A phenylalanine on a β-strand, with leucines and a threonine on the strand beside it, marked the site on the bacterial UPF0235 protein BWX66_01498. The binder was a nanobody of 112 residues. Every structure and every effect on binding described here was computed, not measured.

Target sequence: MSWIEQRNDGVVVLISVRPRASRSAVTGISGGRLRVEVNSAPQDGEATRQALETLAKAVGAKASDATLLQGATNRHKVVFIAGVQVDECKKRLGID

Starting nanobody: EVQLVESGGGLVQAGGSLRLSCVASGIIISTANLAWYRQPPGNERDWVATISNRVPLYADSVKGRFTVSRDNAKNTLYLQMNSLEPEDTATYYCWDQQHNIWGQGTLVTVSS

This is the structural model for those sequences.
């Protein structure tokens, strides 16, 4: 599976969440997954919440449009983002 | 305080149906992003279905068999499960994404 694919009115994105970063940002692709750095600790679901928010903003979507599909307790996650297209996401992220 | 309580699980034969309920308190379910997940024995929690203010989404493995819905008057999320198969055996959880709150889960066992 590609790191991003079109599904319905949105995209499915494979990510890897890296907690304890100096700030929250999407930082590139490694190992077939989009890296999402967050500044929170990994506990209490805050890292997940920040990762979804960071990813959504980076592709021009609202945090409320991002849904975790897999990886609730795993740094490797599958996320659906409603209302965006693959090509637009790649342009916003600067990734071909 | 946000709480989610699942119910409706049980033992059912393959081909059968069950309806799960998730009663919410401390949130307004009509505006929440809510999902059903399931955890098969010995496995991670897998996404099943999501309901938000957009068209509901389903995992490929349950598409056409499961329907997620909500009753705003009862502040309750439902999962209607039809044509159940043994691989649907799992503990089913509802999840409030915004608050990262899980319910306690309800066990569904599908016998062949």
């Amino acid at each position: 599976m590609s790191w991003i694919e079109q599904r319905n009115d949105g995209v499915v994105v494979l990510i890897s969440v890296r907690p304890r970063a100096s700030r929250s940002a999407v930082t590139g692709i490694s190992g077939g997954r989009l890296r999402v750095e967050v500044n929170s600790a990994p506990q209490d679901g805050e890292a997940t919440r920040q990762a979804l928010e960071t990813l959504a903003k980076a592709v021009g979507a609202k945090a409320s449009d991002a849904t975790l599909l897999q990886g609730a307790t795993n740094r490797h996650k599958v996320v659906f983002i409603a209302g965006v297209q693959v090509d637009e996401c790649k342009k916003r992220l600067g990734i071909d | 305080e946000v709480q989610l309580v699942e119910s409706g699980g049980g033992l059912v034969q393959a081909g059968g149906s069950l309806r799960l309920s998730c009663v919410a308190s401390g949130i307004i379910i009509s505006t929440a992003n809510l999902a059903w997940y399931r955890q098969p024995p010995g496995n991670e929690r897998d996404w099943v279905a999501t309901i938000s203010n957009r068209v509901p989404l389903y995992a490929d493995s349950v598409k056409g068999r499961f329907t997620v819905s909500r009753d705003n008057a009862k502040n309750t999320l439902y999962l209607q499960m039809n044509s159940l198969e043994p691989e649907d055996t799992a503990t089913y959880y509802c999840w409030d994404q915004q608050h990262n709150i899980w319910g306690q889960g309800t066990l569904v066992t599908v016998s062949s």

Residues were numbered sequentially along each chain, not by an antibody scheme. In the starting model, the binder's Leu57 lay against that phenylalanine, target Phe80, while binder Tyr37, Trp47 and Gln97 hydrogen-bonded to the backbone of the target strand running from Ala66 to Gln70. Each round made swaps in the parent sequence, meaning the best design so far.

Round 1 made Asn33→Phe + Trp95→Glu, and the nanobody was predicted to bind worse. In the parent sequence, Asn33 in CDR1 hydrogen-bonded to the backbone of target Ser64, and Trp95 in CDR3 covered target Leu68. The variant could not be placed reliably. A carboxylate was probably a poor partner for leucine, and phenylalanine could not replace the hydrogen bond, so either swap might have been responsible.

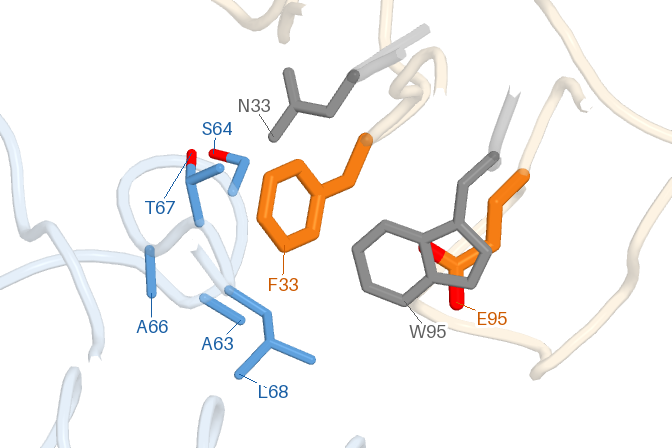
Asn33→Phe + Trp95→Glu near target Ser64 and Leu68, with old side chains gray, new ones orange and target residues blue. Dashes in these pictures mark polar contacts in a single prediction; some don't hold up in repeat predictions, and the text doesn't count them.

Introduced in round 2, Thr50→Leu + Leu57→Tyr impaired predicted binding. These CDR2 positions had rested on target Thr67 and Phe80, respectively. With no dependable model of the new complex, the contacts could not show which swap was at fault.

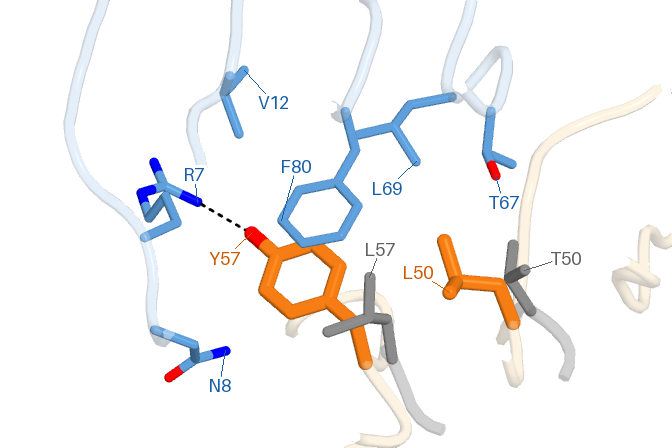
Thr50→Leu + Leu57→Tyr beside target Thr67, Leu69 and Phe80.

With Arg54→Gly in round 3, the computed affinity stayed about where it was. This CDR2 arginine had formed salt bridges with target Asp9 and Asp65 and touched Ala82. Glycine made no lasting contact, and the binder shifted, trading some interactions for others, including one between its Trp47 and target Thr67. The salt bridges seemed dispensable, but the starting design remained the parent sequence.

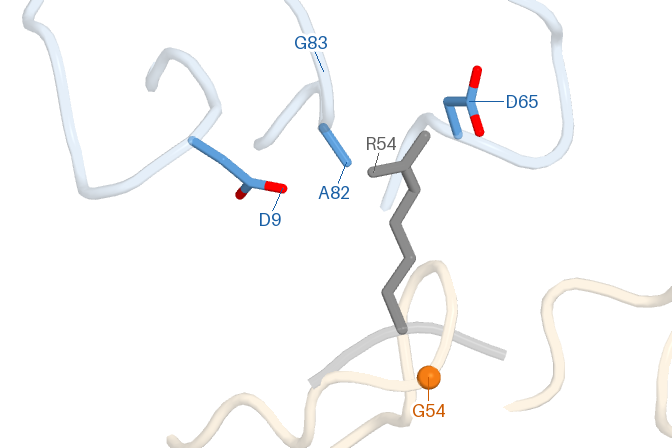
Arg54→Gly near target Asp9, Asp65 and Ala82.

In round 4, Val55→Leu + Leu57→Phe made the nanobody a far better predicted binder, and both CDR2 swaps were kept. Val55 had had no steady partner, whereas the longer leucine reached target Asn8 and Phe80. Phe57 retained the contact with target Phe80 and added Arg7 and Leu69. Elsewhere, binder Tyr37 gained hydrogen bonds to the backbone of target Gly71 and Ala72, while binder Arg54 lost its bridge to Asp9. Together, the larger side chains probably buried the hydrophobic patch more fully.

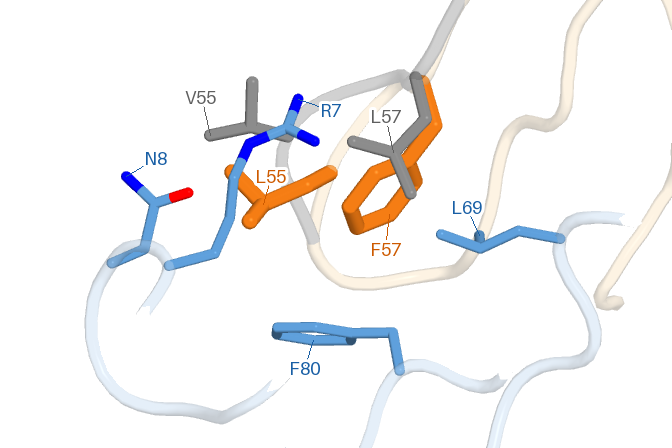
Val55→Leu + Leu57→Phe with target Arg7, Asn8, Leu69 and Phe80, the old binder laid onto the new pose.

The verdict on Phe57→Thr, in round 5, was far worse predicted binding. The ring had spanned target Arg7, Leu69 and Phe80, and without it no convincing complex emerged. This lone swap showed that position 57 mattered, presumably because a short, polar side chain could not cover that surface.

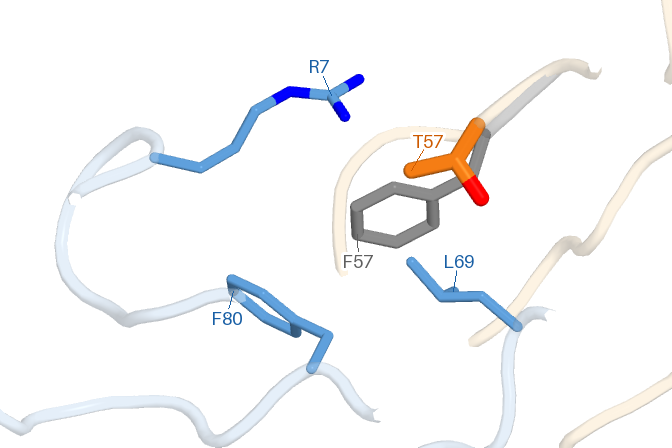
Phe57→Thr by target Arg7, Leu69 and Phe80, the variant laid onto the earlier pose.

Round 6 brought Phe57→Trp + Asn100→Asp, and the computed outcome was essentially no change. Tryptophan kept the phenylalanine's partners and added target Val12. In CDR3, Asp100 stayed against target Gly45 and gained a hydrogen bond to its backbone, while binder Leu55 lost touch with target Asn8. A larger aromatic ring apparently fitted, but the new contacts brought no net advantage, and neither swap was kept.

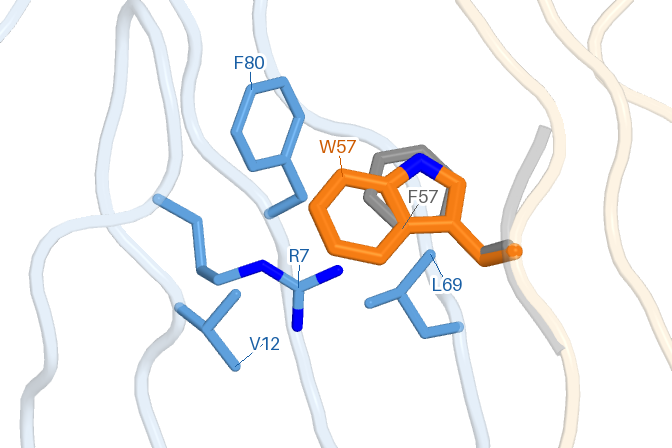
Phe57→Trp among target Arg7, Val12, Leu69 and Phe80.

When Asn100→Val was made in round 7, the nanobody was predicted to bind about equally well. Valine touched target Gly45 as asparagine had, suggesting that this contact did not require a polar group. The parent sequence stood.

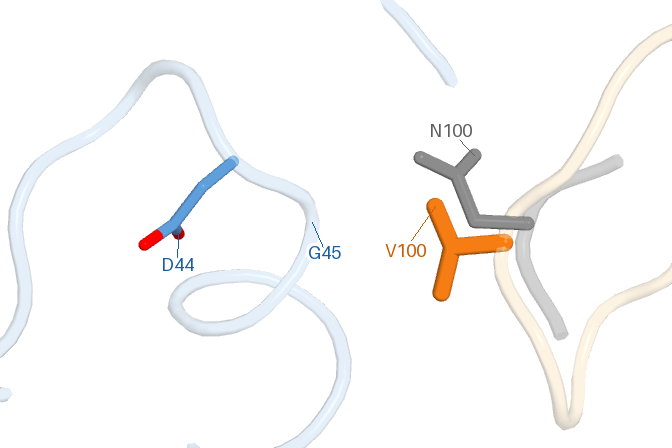
Asn100→Val next to target Asp44 and Gly45.

Swapped into the parent sequence in round 8, Asn33→Arg + Phe57→Trp severely impaired modelled binding. Asn33 had sat against target Thr67 and hydrogen-bonded to it, and the variant found no trustworthy position. Because tryptophan at 57 had been tolerated in round 6, suspicion fell on the long, charged arginine, although it was not tested alone.

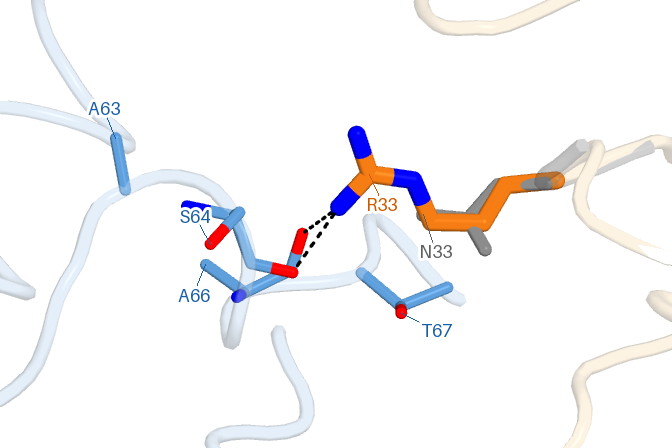
Asn33→Arg near target Ser64, Ala66 and Thr67.

With Thr50→Ile + Phe57→Leu in round 9, predicted affinity fell sharply. Both Thr50 and Phe57 had been touching target Leu69, and the new complex was too uncertain to read. Returning to leucine plausibly gave up the ring's broad coverage, and isoleucine may have added a penalty of its own.

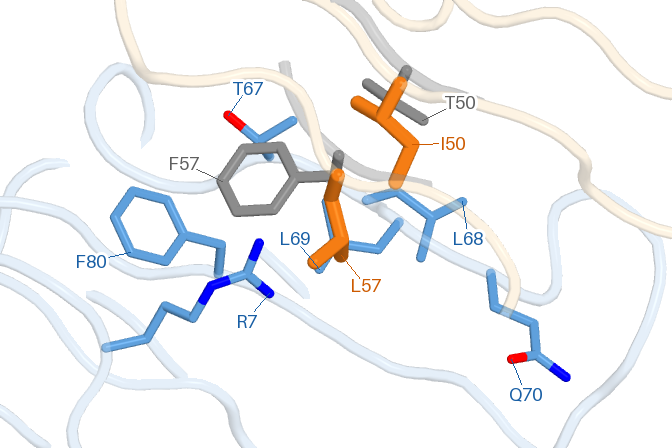
Thr50→Ile + Phe57→Leu by target Thr67, Leu69 and Phe80, the variant laid onto the earlier pose.

Relative to the parent sequence, round 10's Thr50→Ser + Phe57→Gly gave a far poorer predicted binder. The swaps removed a methyl group and an entire side chain from around target Leu69, and no reliable arrangement resulted. Given round 5, losing the ring was probably explanation enough.

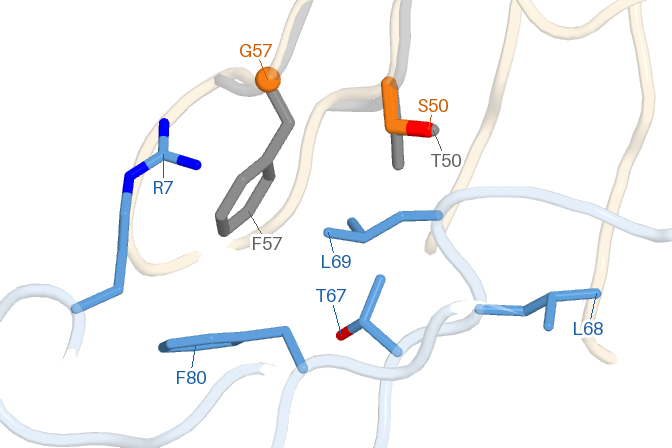
Thr50→Ser + Phe57→Gly by target Arg7, Leu69 and Phe80, the variant laid onto the earlier pose.

The verdict on Ser52→Asn, in round 11, was better predicted binding, and the swap was carried forward. This CDR2 serine had simply rested against target Thr67. Asparagine preserved that contact and added a hydrogen bond to the same residue. Its longer amide side chain likely reached a polar partner that serine had left unused.

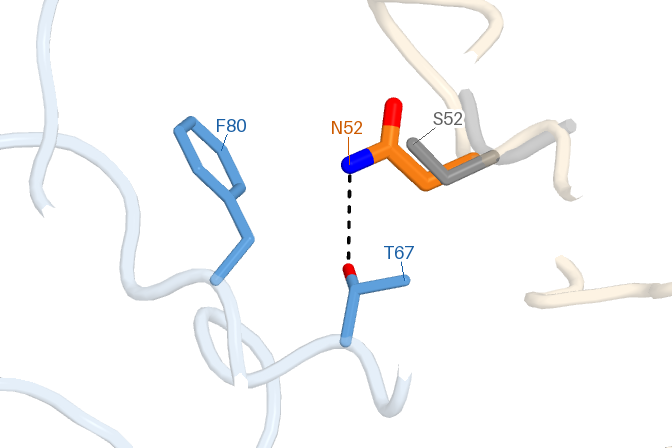
Ser52→Asn beside target Thr67 and Phe80.

Round 12 brought Thr50→Ala + Asn52→Phe, and the outcome was a steep decline in computed binding. The variant's placement was unresolved. Phenylalanine could not supply the hydrogen bond to target Thr67 and may have crowded it, while alanine offered target Leu69 less surface than threonine had.

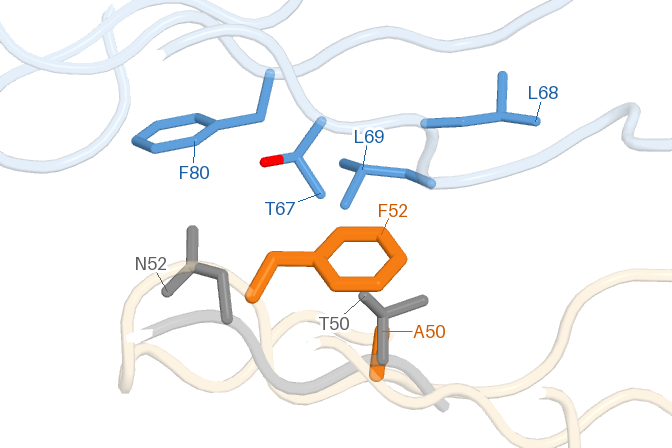
Thr50→Ala + Asn52→Phe near target Thr67, Leu69 and Phe80.

When Arg54→Lys + Phe57→Ile was made in round 13, the nanobody was expected to bind far worse. In the parent sequence, Arg54 was again paired with target Asp9, and Phe57 lay over target Leu69 and Phe80. The variant yielded no credible complex. Since lysine kept the charge and even glycine had earlier been tolerated at 54, the missing ring was the likelier cause.

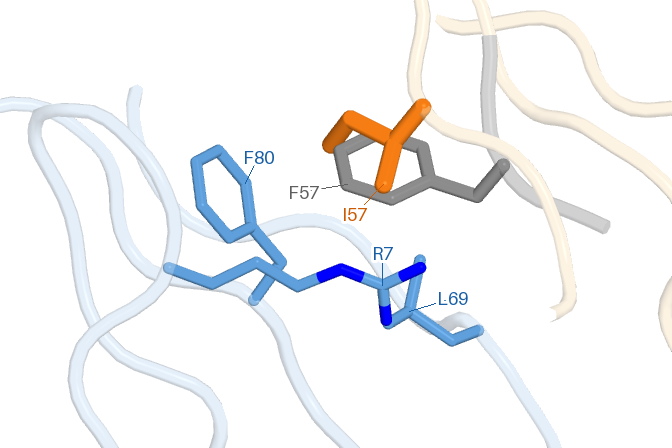
Phe57→Ile beside target Arg7, Leu69 and Phe80.

Introduced in round 14, Asn33→Ile + Asn100→Ser boosted predicted binding, and both entered the parent sequence. Ile33 gave up asparagine's hydrogen bonds to target Ala66 and Thr67 but still leaned on Thr67, perhaps suiting its methyl group. Ser100 stayed against target Gly45, and the binder's framework Trp102 gained contact with target Thr73. Some packing was lost elsewhere, so the contacts did not fully explain the gain, and neither swap could claim it alone.

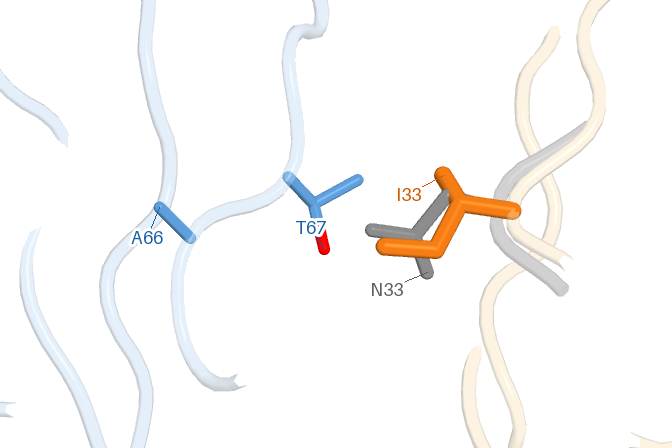
Asn33→Ile next to target Ala66 and Thr67.

With Thr50→Leu + Gln97→Tyr in round 15, modelled affinity dropped steeply. Thr50 had only grazed the target, but Gln97 in CDR3 had touched Leu52 on a target helix and hydrogen-bonded to the backbone of target Ala66 and Leu68. No firm model of the variant emerged. Tyrosine probably could not mimic an amide that both donates and accepts hydrogen bonds, although leucine at 50 had also featured in the decline of round 2.

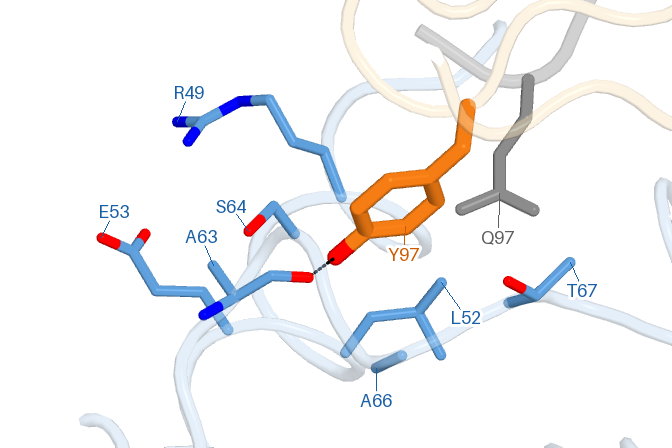
Gln97→Tyr near target Leu52, Ala66 and Thr67.

In round 16, Ile33→Phe + Leu55→Pro made the nanobody a far poorer predicted binder. Phe33 met target Ser64 instead of Thr67, and proline lost leucine's contact with target Asn8. The binder moved, and its Tyr37 and Trp47 lost their hydrogen bonds to the backbone of target Ala72 and Leu69, respectively. The contacts formed in the new position apparently did not compensate.

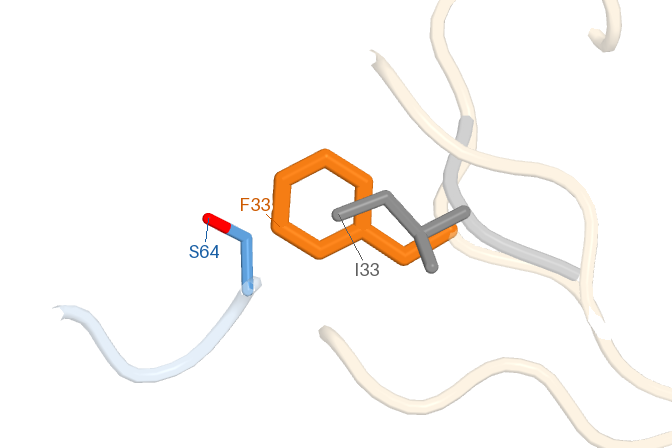
Ile33→Phe by target Ser64, the old binder laid onto the new pose.

The verdict on Phe57→Ile alone, in round 17, was far worse predicted binding. Isoleucine still touched target Phe80 but exchanged Leu69 for Thr67. Binder Ile33, Tyr37 and Trp102 also lost interactions with target Thr67, Ala72 and Thr73, respectively. Hydrophobicity by itself thus seemed insufficient without the reach of a flat ring.

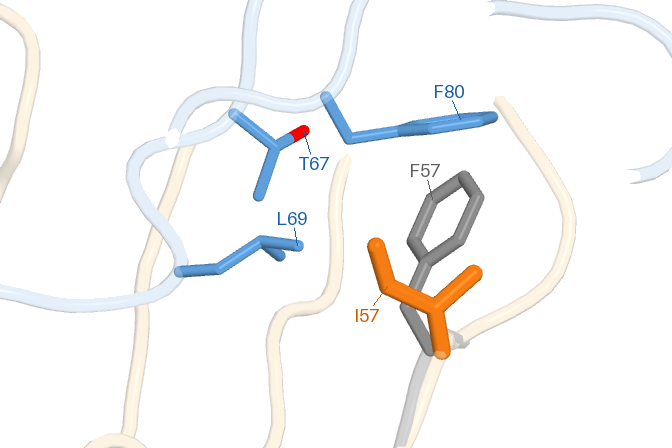
Phe57→Ile with target Thr67, Leu69 and Phe80, the old binder laid onto the new pose.

The best design overall came from round 14. It carried Asn33→Ile + Ser52→Asn + Val55→Leu + Leu57→Phe + Asn100→Ser and was predicted to bind far better than the start, through a confidently modelled interface.

Final nanobody: EVQLVESGGGLVQAGGSLRLSCVASGIIISTAILAWYRQPPGNERDWVATINNRLPFYADSVKGRFTVSRDNAKNTLYLQMNSLEPEDTATYYCWDQQHSIWGQGTLVTVSS

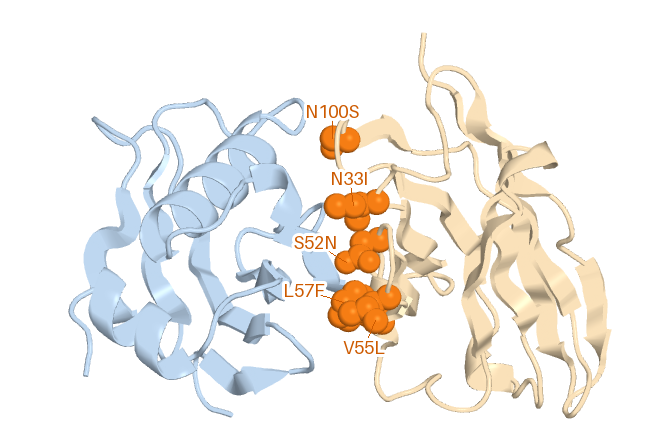
The whole final complex, with the target pale blue, the binder pale orange and side chains that differ from the start as orange spheres.

For this target, the predictions most clearly favored an aromatic ring at binder position 57, lying across target Leu69 and Phe80. Phenylalanine served and tryptophan appeared acceptable, while tyrosine was seen only in an unsuccessful pair. They also favored asparagine at 52 for its hydrogen bond to target Thr67, along with the aliphatic Leu55 and Ile33, each of which arrived with another swap. The rest of the modelled interface relied on binder Tyr37, Trp47 and Gln97 hydrogen-bonding to the target backbone, and on Trp95 and Trp102 covering target Leu68, Ala72 and Thr73. Binder positions 54 and 100 looked permissive.

The predictions argued against small or aliphatic replacements for the ring at 57. Less certainly, because these swaps came only in pairs, they disfavored phenylalanine or arginine at 33, phenylalanine at 52, proline at 55, glutamate at 95, tyrosine at 97 and every replacement tried for Thr50.